Side-chain replacements in a nanobody directed at a YokE-like PH domain

The target is a YokE-like PH domain-containing protein from Flavobacteriaceae, and the sequence used may represent one domain of it.

Target sequence: MTIQEFLDKQTRECRILFQTLNKLILDYDKLVTVEVGSIMSVKEAFVYKQDDVFKYGLTATKNYFSYHSMVMYAFPEVLDTFKRQSKGIVFQKGCFNFNTLESINISSFRLFLEASSQRDFSPVIKHYKQKKK

Starting nanobody sequence: QVQLVESGGGSVQAGGSLRLSCAASGVISDIFRMGWFRQAPGKQREFVAAILLVNGSPYYADSVKGRFTITRDNAKNTMYLQMDSLKPEDTAVYYCNALELGDGPGGYDYWGQGTQVTVSS

In silico complex, binder last:
Amino acid sequence: MTIQEFLDKQTRECRILFQTLNKLILDYDKLVTVEVGSIMSVKEAFVYKQDDVFKYGLTATKNYFSYHSMVMYAFPEVLDTFKRQSKGIVFQKGCFNFNTLESINISSFRLFLEASSQRDFSPVIKHYKQKKK
Amino acid sequence: QVQLVESGGGSVQAGGSLRLSCAASGVISDIFRMGWFRQAPGKQREFVAAILLVNGSPYYADSVKGRFTITRDNAKNTMYLQMDSLKPEDTAVYYCNALELGDGPGGYDYWGQGTQVTVSS
């Protein structure tokens, strides 16, 4: 499934949300590619990979949207500022959930995306490449 | 499949030092990161420090940088947290953690039972 095919299936609100967050992610991280793929039980999601290794994800369920990050899971210190500046967001160990785009403090999220993209991801990539051998 | 046992907690006056240990046993070949989290009464568990197994690189929460040092003895599969210049705000239960990375957007965490650190004024 292509990105456009996915977007064409969504409600207007979901489409705008995915397009907005996708643009933000790609503006700050030039090393990832995006495709439609599976994240856990969600079969159709935006999957971001660096060197073929999962890095970020965007999912939608009936009840909420989620931003997923291997960076925040592996290197939790990148969350320190964003977590302090975020109200009404529920943080889990590798993601956060939200109901609407307005729930996200965009200024704080931009800084968080910048910090995430600047965090050296190569140890995670090396781990997965060594594990497959 | 990984078991973690903490030790070294206790009580100390502000400005003092403590050293925590975490012995790991079981299958550690898939572990990406070992680290410490802490939880103060009425607060959420928060990250303290970690060390990457692939290259030994340490990293810290902002609140402990310059005061805490994490190290690992690979031969003993034991991780240490040296805590210097302790403050009352460091009072918490400290949990050893090991992170096994999964196929998706997260991994599997292993936790110790925790060790109490109390810093009095």
């Amino acid at each position: 499934m292509t990105i456009q095919e996915f977007l064409d299936k969504q409600t207007r609100e979901c489409r705008i949300l995915f397009q907005t967050l996708n643009k933000l992610i790609l503006d700050y991280d030039k090393l990832v590619t995006v495709e439609v793929g599976s994240i856990m039980s969600v079969k159709e999601a935006f999957v971001y990979k660096q060197d073929d290794v999962f890095k970020y994800g965007l999912t939608a369920t009936k009840n909420y949207f989620s931003y997923h990050s291997m960076v925040m899971y592996a290197f939790p210190e990148v969350l320190d500022t964003f977590k302090r500046q975020s109200k009404g967001i529920v943080f889990q160990k590798g993601c956060f959930n939200f109901n609407t785009l307005e729930s996200i403090n965009i200024s704080s999220f931009r800084l968080f995306l910048e910090a995430s993209s600047q965090r050296d991801f190569s140890p995670v990539i090396k781990h997965y490449k060594q594990k497959k051998k | 499949q990984v078991q973690l046992v903490e030790s070294g907690g206790g009580s100390v006056q502000a400005g003092g030092s403590l050293r925590l240990s975490c012995a790991a046993s079981g299958v550690i070949s898939d572990i990406f990161r070992m680290g410490w989290f802490r939880q103060a009464p009425g607060k959420q568990r928060e990250f303290v420090a970690a060390i990457l197994l692939v290259n030994g690189s340490p990293y810290y929460a902002d609140s402990v940088k310059g005061r805490f040092t994490i190290t690992r003895d690979n031969a003993k599969n034991t991780m240490y947290l040296q805590m210097d210049s302790l403050k009352p705000e460091d009072t918490a239960v400290y949990y050893c953690n090991a992170l096994e990375l999964g196929d998706g957007p997260g991994g599997y965490d292993y936790w110790g039972q925790g060790t109490q650190v109390t810093v009095s004024s």

The site lies mainly on two helical stretches of the target, one around Tyr73, Ala74, Pro76 and Glu77, the other running from Pro123 to Lys131. Target Ile39, Phe54, Phe75, Lys93 and Arg119 contribute from nearby loops and a strand. All structures and outcomes here come from computational prediction, with no experimental measurement behind them. Each mutant is made from the running best, initially the starting nanobody, and compared with it. Replaced residues always belong to the binder.

1. Asp30 to Glu with Ile31 to Glu, both in CDR1, reduces predicted binding. Position 30 only grazes target His127 and Lys131 with either side chain, while Glu31 loses the marginal contact that Ile31 has with His127. Binder Gln44 gains a hydrogen bond to target Lys83. These small changes do not explain the decline.

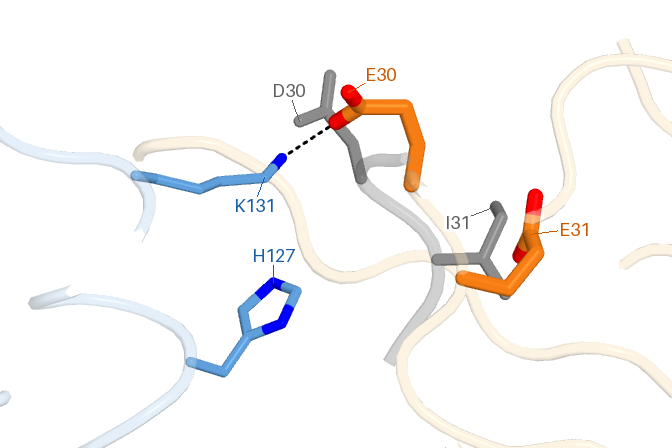
Asp30 to Glu and Ile31 to Glu near target His127 and Lys131, with old side chains in gray, new ones in orange and target residues in blue. These views use one predicted model apiece and draw its polar contacts as dashes; the text goes by what most predictions agree on, which may be fewer bonds.

2. Leu99 to Tyr with Gly106 to Leu, both in CDR3, is predicted to be severely damaging. Leu99 rests against target Tyr73; Tyr99 also reaches Ala74, and Leu106 meets Tyr73 more fully than glycine does. However, binder Tyr59 loses its hydrogen bond to the target Ala74 backbone while gaining contact with Arg119, and binder Pro105 leaves target Phe54. Added bulk around Tyr73 may displace neighboring contacts.

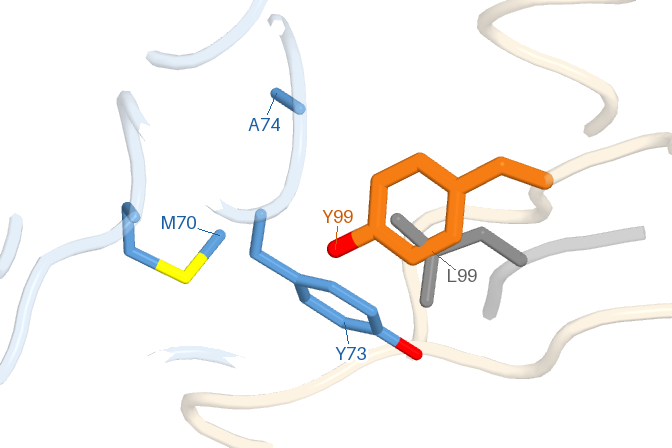
Leu99 to Tyr, with target Met70, Tyr73 and Ala74.

3. Gly106 to Ser leaves predicted binding essentially unchanged. Glycine skims target Met70, Tyr73 and Tyr128, and serine skims only Tyr73. A small polar side chain apparently fits here without contributing much, and it is not retained.

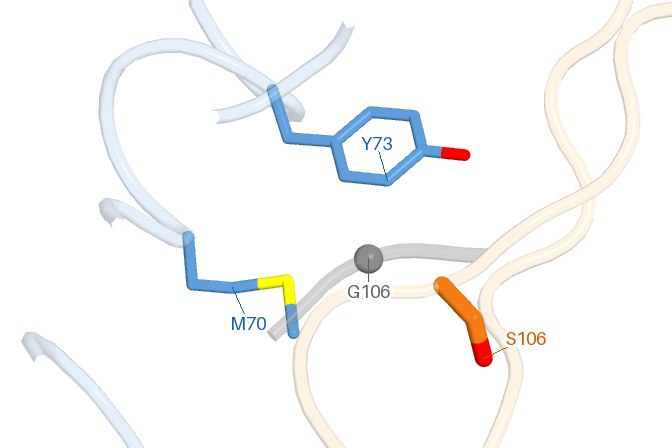
Gly106 to Ser, with target Met70 and Tyr73.

4. With Phe32 to Tyr in CDR1 and Leu101 to Pro in CDR3, predicted binding is greatly reduced. In the running best, Phe32 lies against target Ala74, Pro123, Val124 and His127, while Leu101 contacts His127 and Tyr128 and hydrogen-bonds through its backbone to Lys131. The mutant cannot be placed reliably on the target. A hydroxyl in nonpolar surroundings or a proline constraint on the loop could each be responsible.

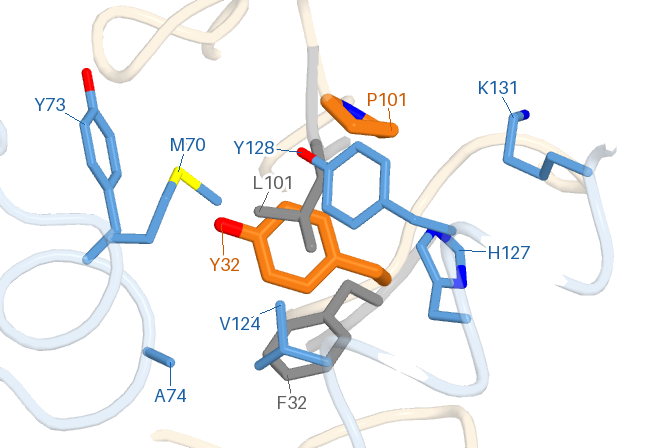
Phe32 to Tyr and Leu101 to Pro, with target residues including Ala74, Val124, His127 and Tyr128.

5. Leu101 to Asp is predicted to be strongly damaging. Aspartate stays against target His127 and Tyr128, adding a hydrogen bond to His127 and a salt bridge to Lys131. Other binder residues gain contacts too, although Phe32 loses target Pro123. The new polar interactions probably fail to repay the cost of stripping water from a carboxylate on this aromatic surface.

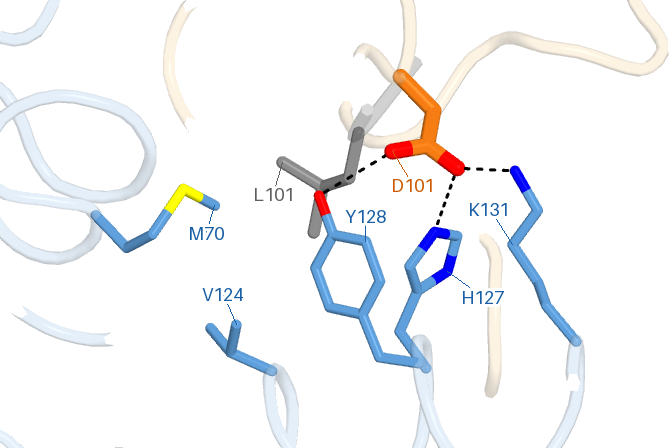
Leu101 to Asp, with target Met70, Val124, His127, Tyr128 and Lys131.

6. Tyr59 to Asn in CDR2, together with Gly106 to Ser, is predicted to be tolerated, without gain. Tyr59 hydrogen-bonds to the target Ala74 backbone and lies against Phe75 and Glu77; Asn59 keeps the Glu77 contact and bonds to Arg119 instead. Ser106 remains peripheral, and binder Arg33 trades its Ala74 bond for contact with target Pro76. Gains and losses seem to balance, and neither replacement is kept.

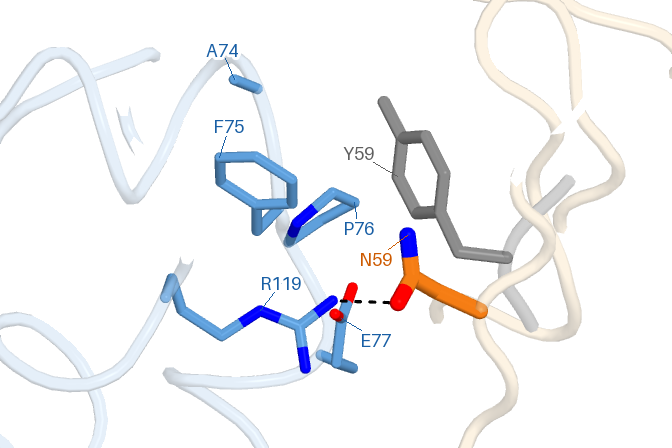
Tyr59 to Asn, with target Ala74, Phe75, Pro76, Glu77 and Arg119.

7. Combining Tyr59 to Trp with Leu99 to Arg reduces predicted binding. Trp59 contacts target Phe75, Glu77 and Arg119 and hydrogen-bonds to Glu77 in place of Ala74. Arg99 gives up leucine's packing against target Tyr73 for a bond to that residue's backbone, a bond that binder Arg33 loses. Putting a charge in place of a nonpolar contact is a plausible cause, although this mutant does not separate the replacements.

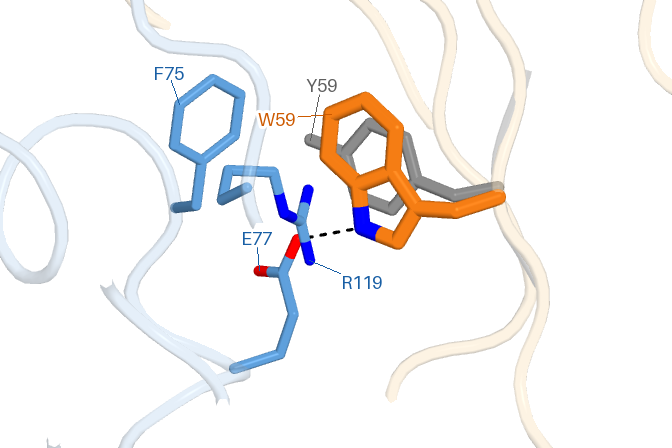
Tyr59 to Trp, with the old binder laid onto the new pose beside target Phe75, Glu77 and Arg119.

8. Leu99 to Gly with Asp109 to Pro, both in CDR3, sharply reduces predicted binding. The replacements remove the side chain that covers target Tyr73 and the carboxylate that pairs with target Lys93. No trustworthy complex emerges, so the new contacts are unknown. Glycine and proline may also alter the shape of the loop near its base.

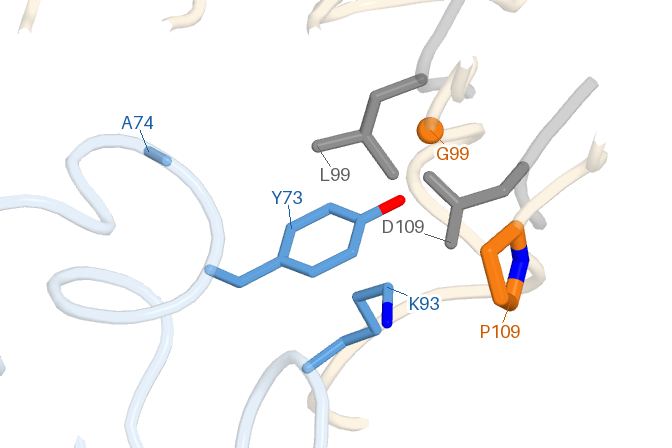
Leu99 to Gly and Asp109 to Pro, with target Tyr73, Ala74 and Lys93.

9. After Asp30 to Gly and Asp109 to Glu, predicted binding is about unchanged. Glu109 preserves the salt bridge to target Lys93, and position 30 remains at the fringe, near target His127. This suggests that the bridge accepts either acid and that the Asp30 side chain adds little in this design. The starting nanobody remains the running best.

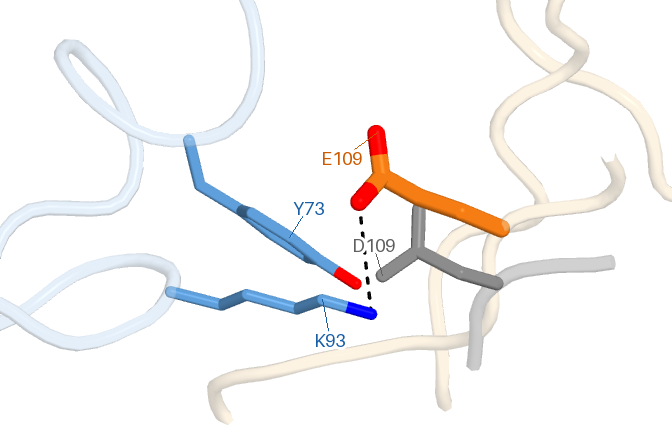
Asp109 to Glu, with target Tyr73 and Lys93.

10. Arg33 to Lys in CDR1 is predicted to be tolerated but brings no advantage, and is not kept. Arginine hydrogen-bonds to the backbone of target Tyr73 and Ala74, whereas lysine reaches only Ala74; binder Phe32 meanwhile gains contact with target Phe75. Either long, positively charged donor appears to suit these backbone carbonyls.

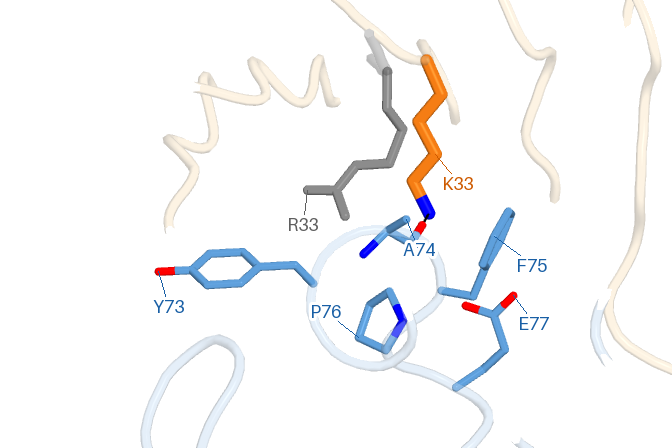
Arg33 to Lys, with target Tyr73 through Glu77.

11. Met34 to Val in CDR1, paired with Tyr59 to Trp, improves predicted binding. Position 34 makes no lasting target contact before or after. Trp59 keeps tyrosine's contacts with target Phe75 and Glu77 and shifts its hydrogen bond from the Ala74 backbone to Glu77. Binder Arg33 gains target Pro76, while binder Val54 loses Pro123. The indole, a broad ring with an NH donor, may suit this mixed aromatic and acidic patch, but an indirect effect of Val34 cannot be excluded. Both replacements enter the running best.

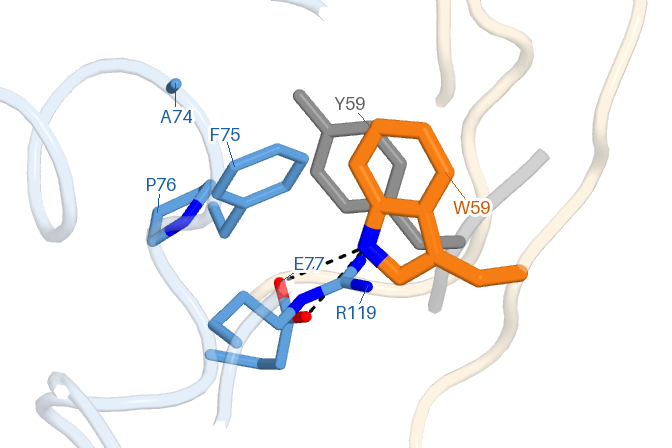
Tyr59 to Trp, with target Ala74, Phe75, Pro76, Glu77 and Arg119.

12. Leu99 to Tyr with Gly107 to Met in CDR3 is predicted to be severely damaging. Both original residues engage target Tyr73, Leu99 through its side chain and Gly107 through a backbone hydrogen bond. The mutant's position on the target is too uncertain to assign contacts. Crowding around Tyr73 is a possible cause, as in mutant 2, which also carries Tyr99.

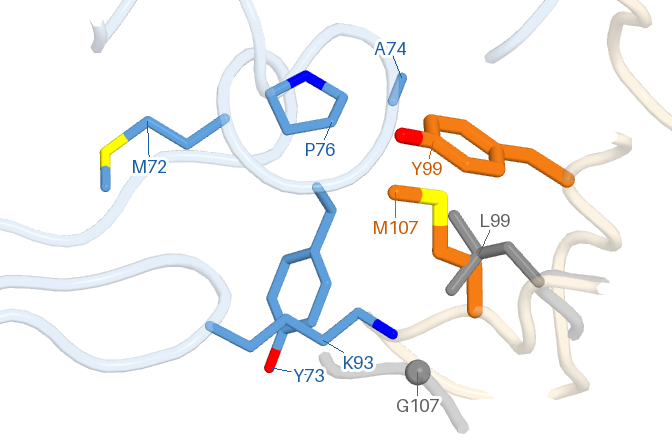
Leu99 to Tyr and Gly107 to Met, with target Met72, Tyr73, Ala74, Pro76 and Lys93.

13. Phe32 to Met greatly reduces predicted binding. In the running best, the ring touches target Ala74, Phe75, Pro123, Val124 and His127; methionine retains only Ala74 and Val124. Binder Arg33 also loses its Ala74 bond and Pro76 contact. Gains elsewhere, including a salt bridge from binder Asp30 to target Lys131, do not compensate. A flexible chain apparently cannot span the two helical stretches as the flat ring does.

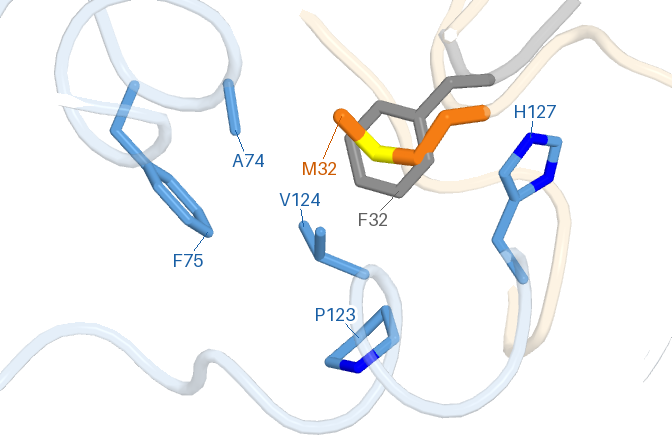
Phe32 to Met, with target Ala74, Phe75, Pro123, Val124 and His127.

14. Phe32 to Arg is predicted to be strongly damaging. The mutant yields no dependable arrangement with the target. Arginine would bring a charge into the largely nonpolar space that phenylalanine fills between target Ala74 and Val124, which is probably unfavorable.

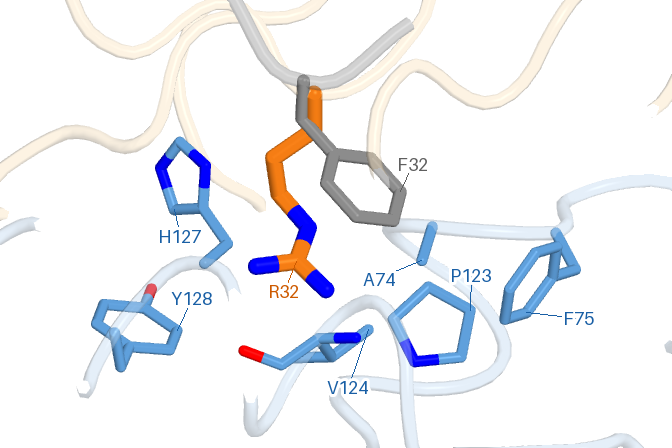
Phe32 to Arg, with the mutant laid onto the earlier design's pose beside target Ala74, Phe75, Pro123, Val124, His127 and Tyr128.

15. Pro105 to Met with Gly107 to Ala, both in CDR3, is predicted to be advantageous. Pro105 contacts target Phe54 in the running best, and Met105 extends to Ile39 as well. Ala107 packs against target Tyr73 in place of glycine's backbone bond. Binder Asp30 gains a salt bridge to target Lys131, and the binder Gly104 backbone bonds to target Tyr128. Fuller coverage of nonpolar surface may explain the gain, though neither replacement is tested alone. Both are carried forward.

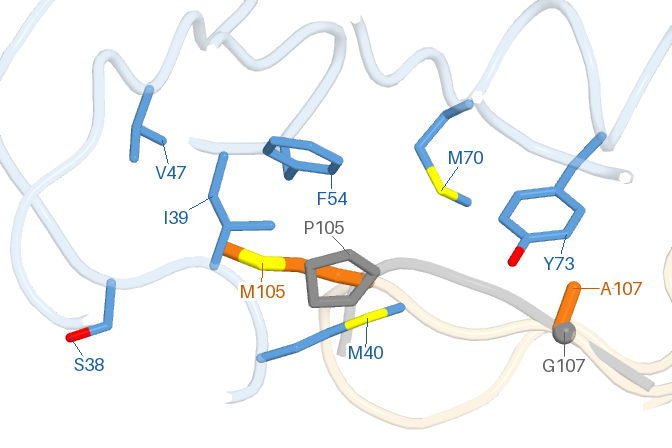
Pro105 to Met and Gly107 to Ala, with target residues including Ile39, Phe54, Met70 and Tyr73.

16. With Gly102 to Leu in CDR3, predicted binding is improved, and the replacement is kept. Both residues make the same backbone hydrogen bond to target Tyr128. Binder Leu101 loses contact with target Met70, and binder Gly104 loses its Tyr128 bond. The contacts do not account for the gain; leucine might help by limiting the flexibility of the loop.

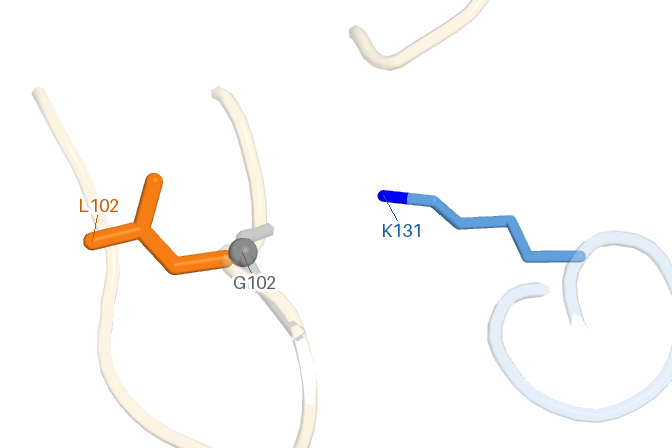
Gly102 to Leu, with target Lys131.

The best design overall is mutant 16, which combines Met34 to Val, Tyr59 to Trp, Gly102 to Leu, Pro105 to Met and Gly107 to Ala. Its predicted binding is greatly improved over the start, and its interface is modelled with confidence.

Final nanobody sequence: QVQLVESGGGSVQAGGSLRLSCAASGVISDIFRVGWFRQAPGKQREFVAAILLVNGSPWYADSVKGRFTITRDNAKNTMYLQMDSLKPEDTAVYYCNALELLDGMGAYDYWGQGTQVTVSS

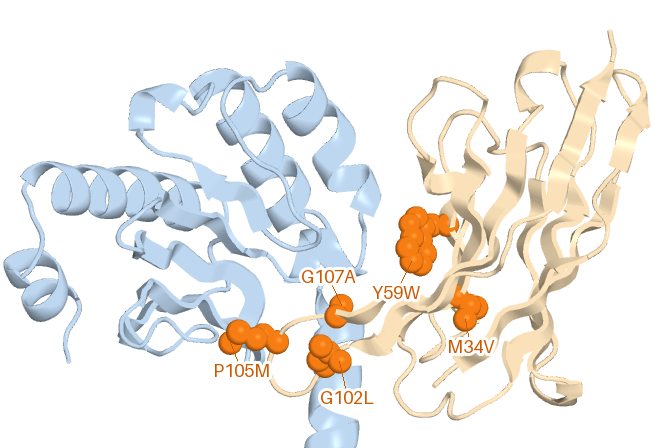
The whole final complex, with the target in pale blue, the binder in pale orange and side chains that differ from the start as orange spheres.

Against this target, the predictions favor a nonpolar center: binder Phe32 between the helical stretches, Leu101 against target His127 and Tyr128, and Leu99 against target Tyr73. The case for Leu99 is less direct, because every mutant that replaces it loses predicted binding but also carries a second replacement. Around this center they favor binder Trp59 at target Phe75 and Glu77, accompanied by binder Val34, and a CDR3 with Leu102, Met105 reaching target Ile39 and Phe54, and a small Ala107 beside target Tyr73. Polar contacts allow some latitude, with Arg or Lys at binder position 33 for the target backbone, and Asp or Glu at 109 for target Lys93.

The predictions disfavor Met or Arg at binder position 32 and Asp at 101, even where new polar contacts form. On the weaker evidence of paired replacements, they also disfavor added bulk around target Tyr73, Gly or Arg at binder position 99, and Pro at 101 or 109.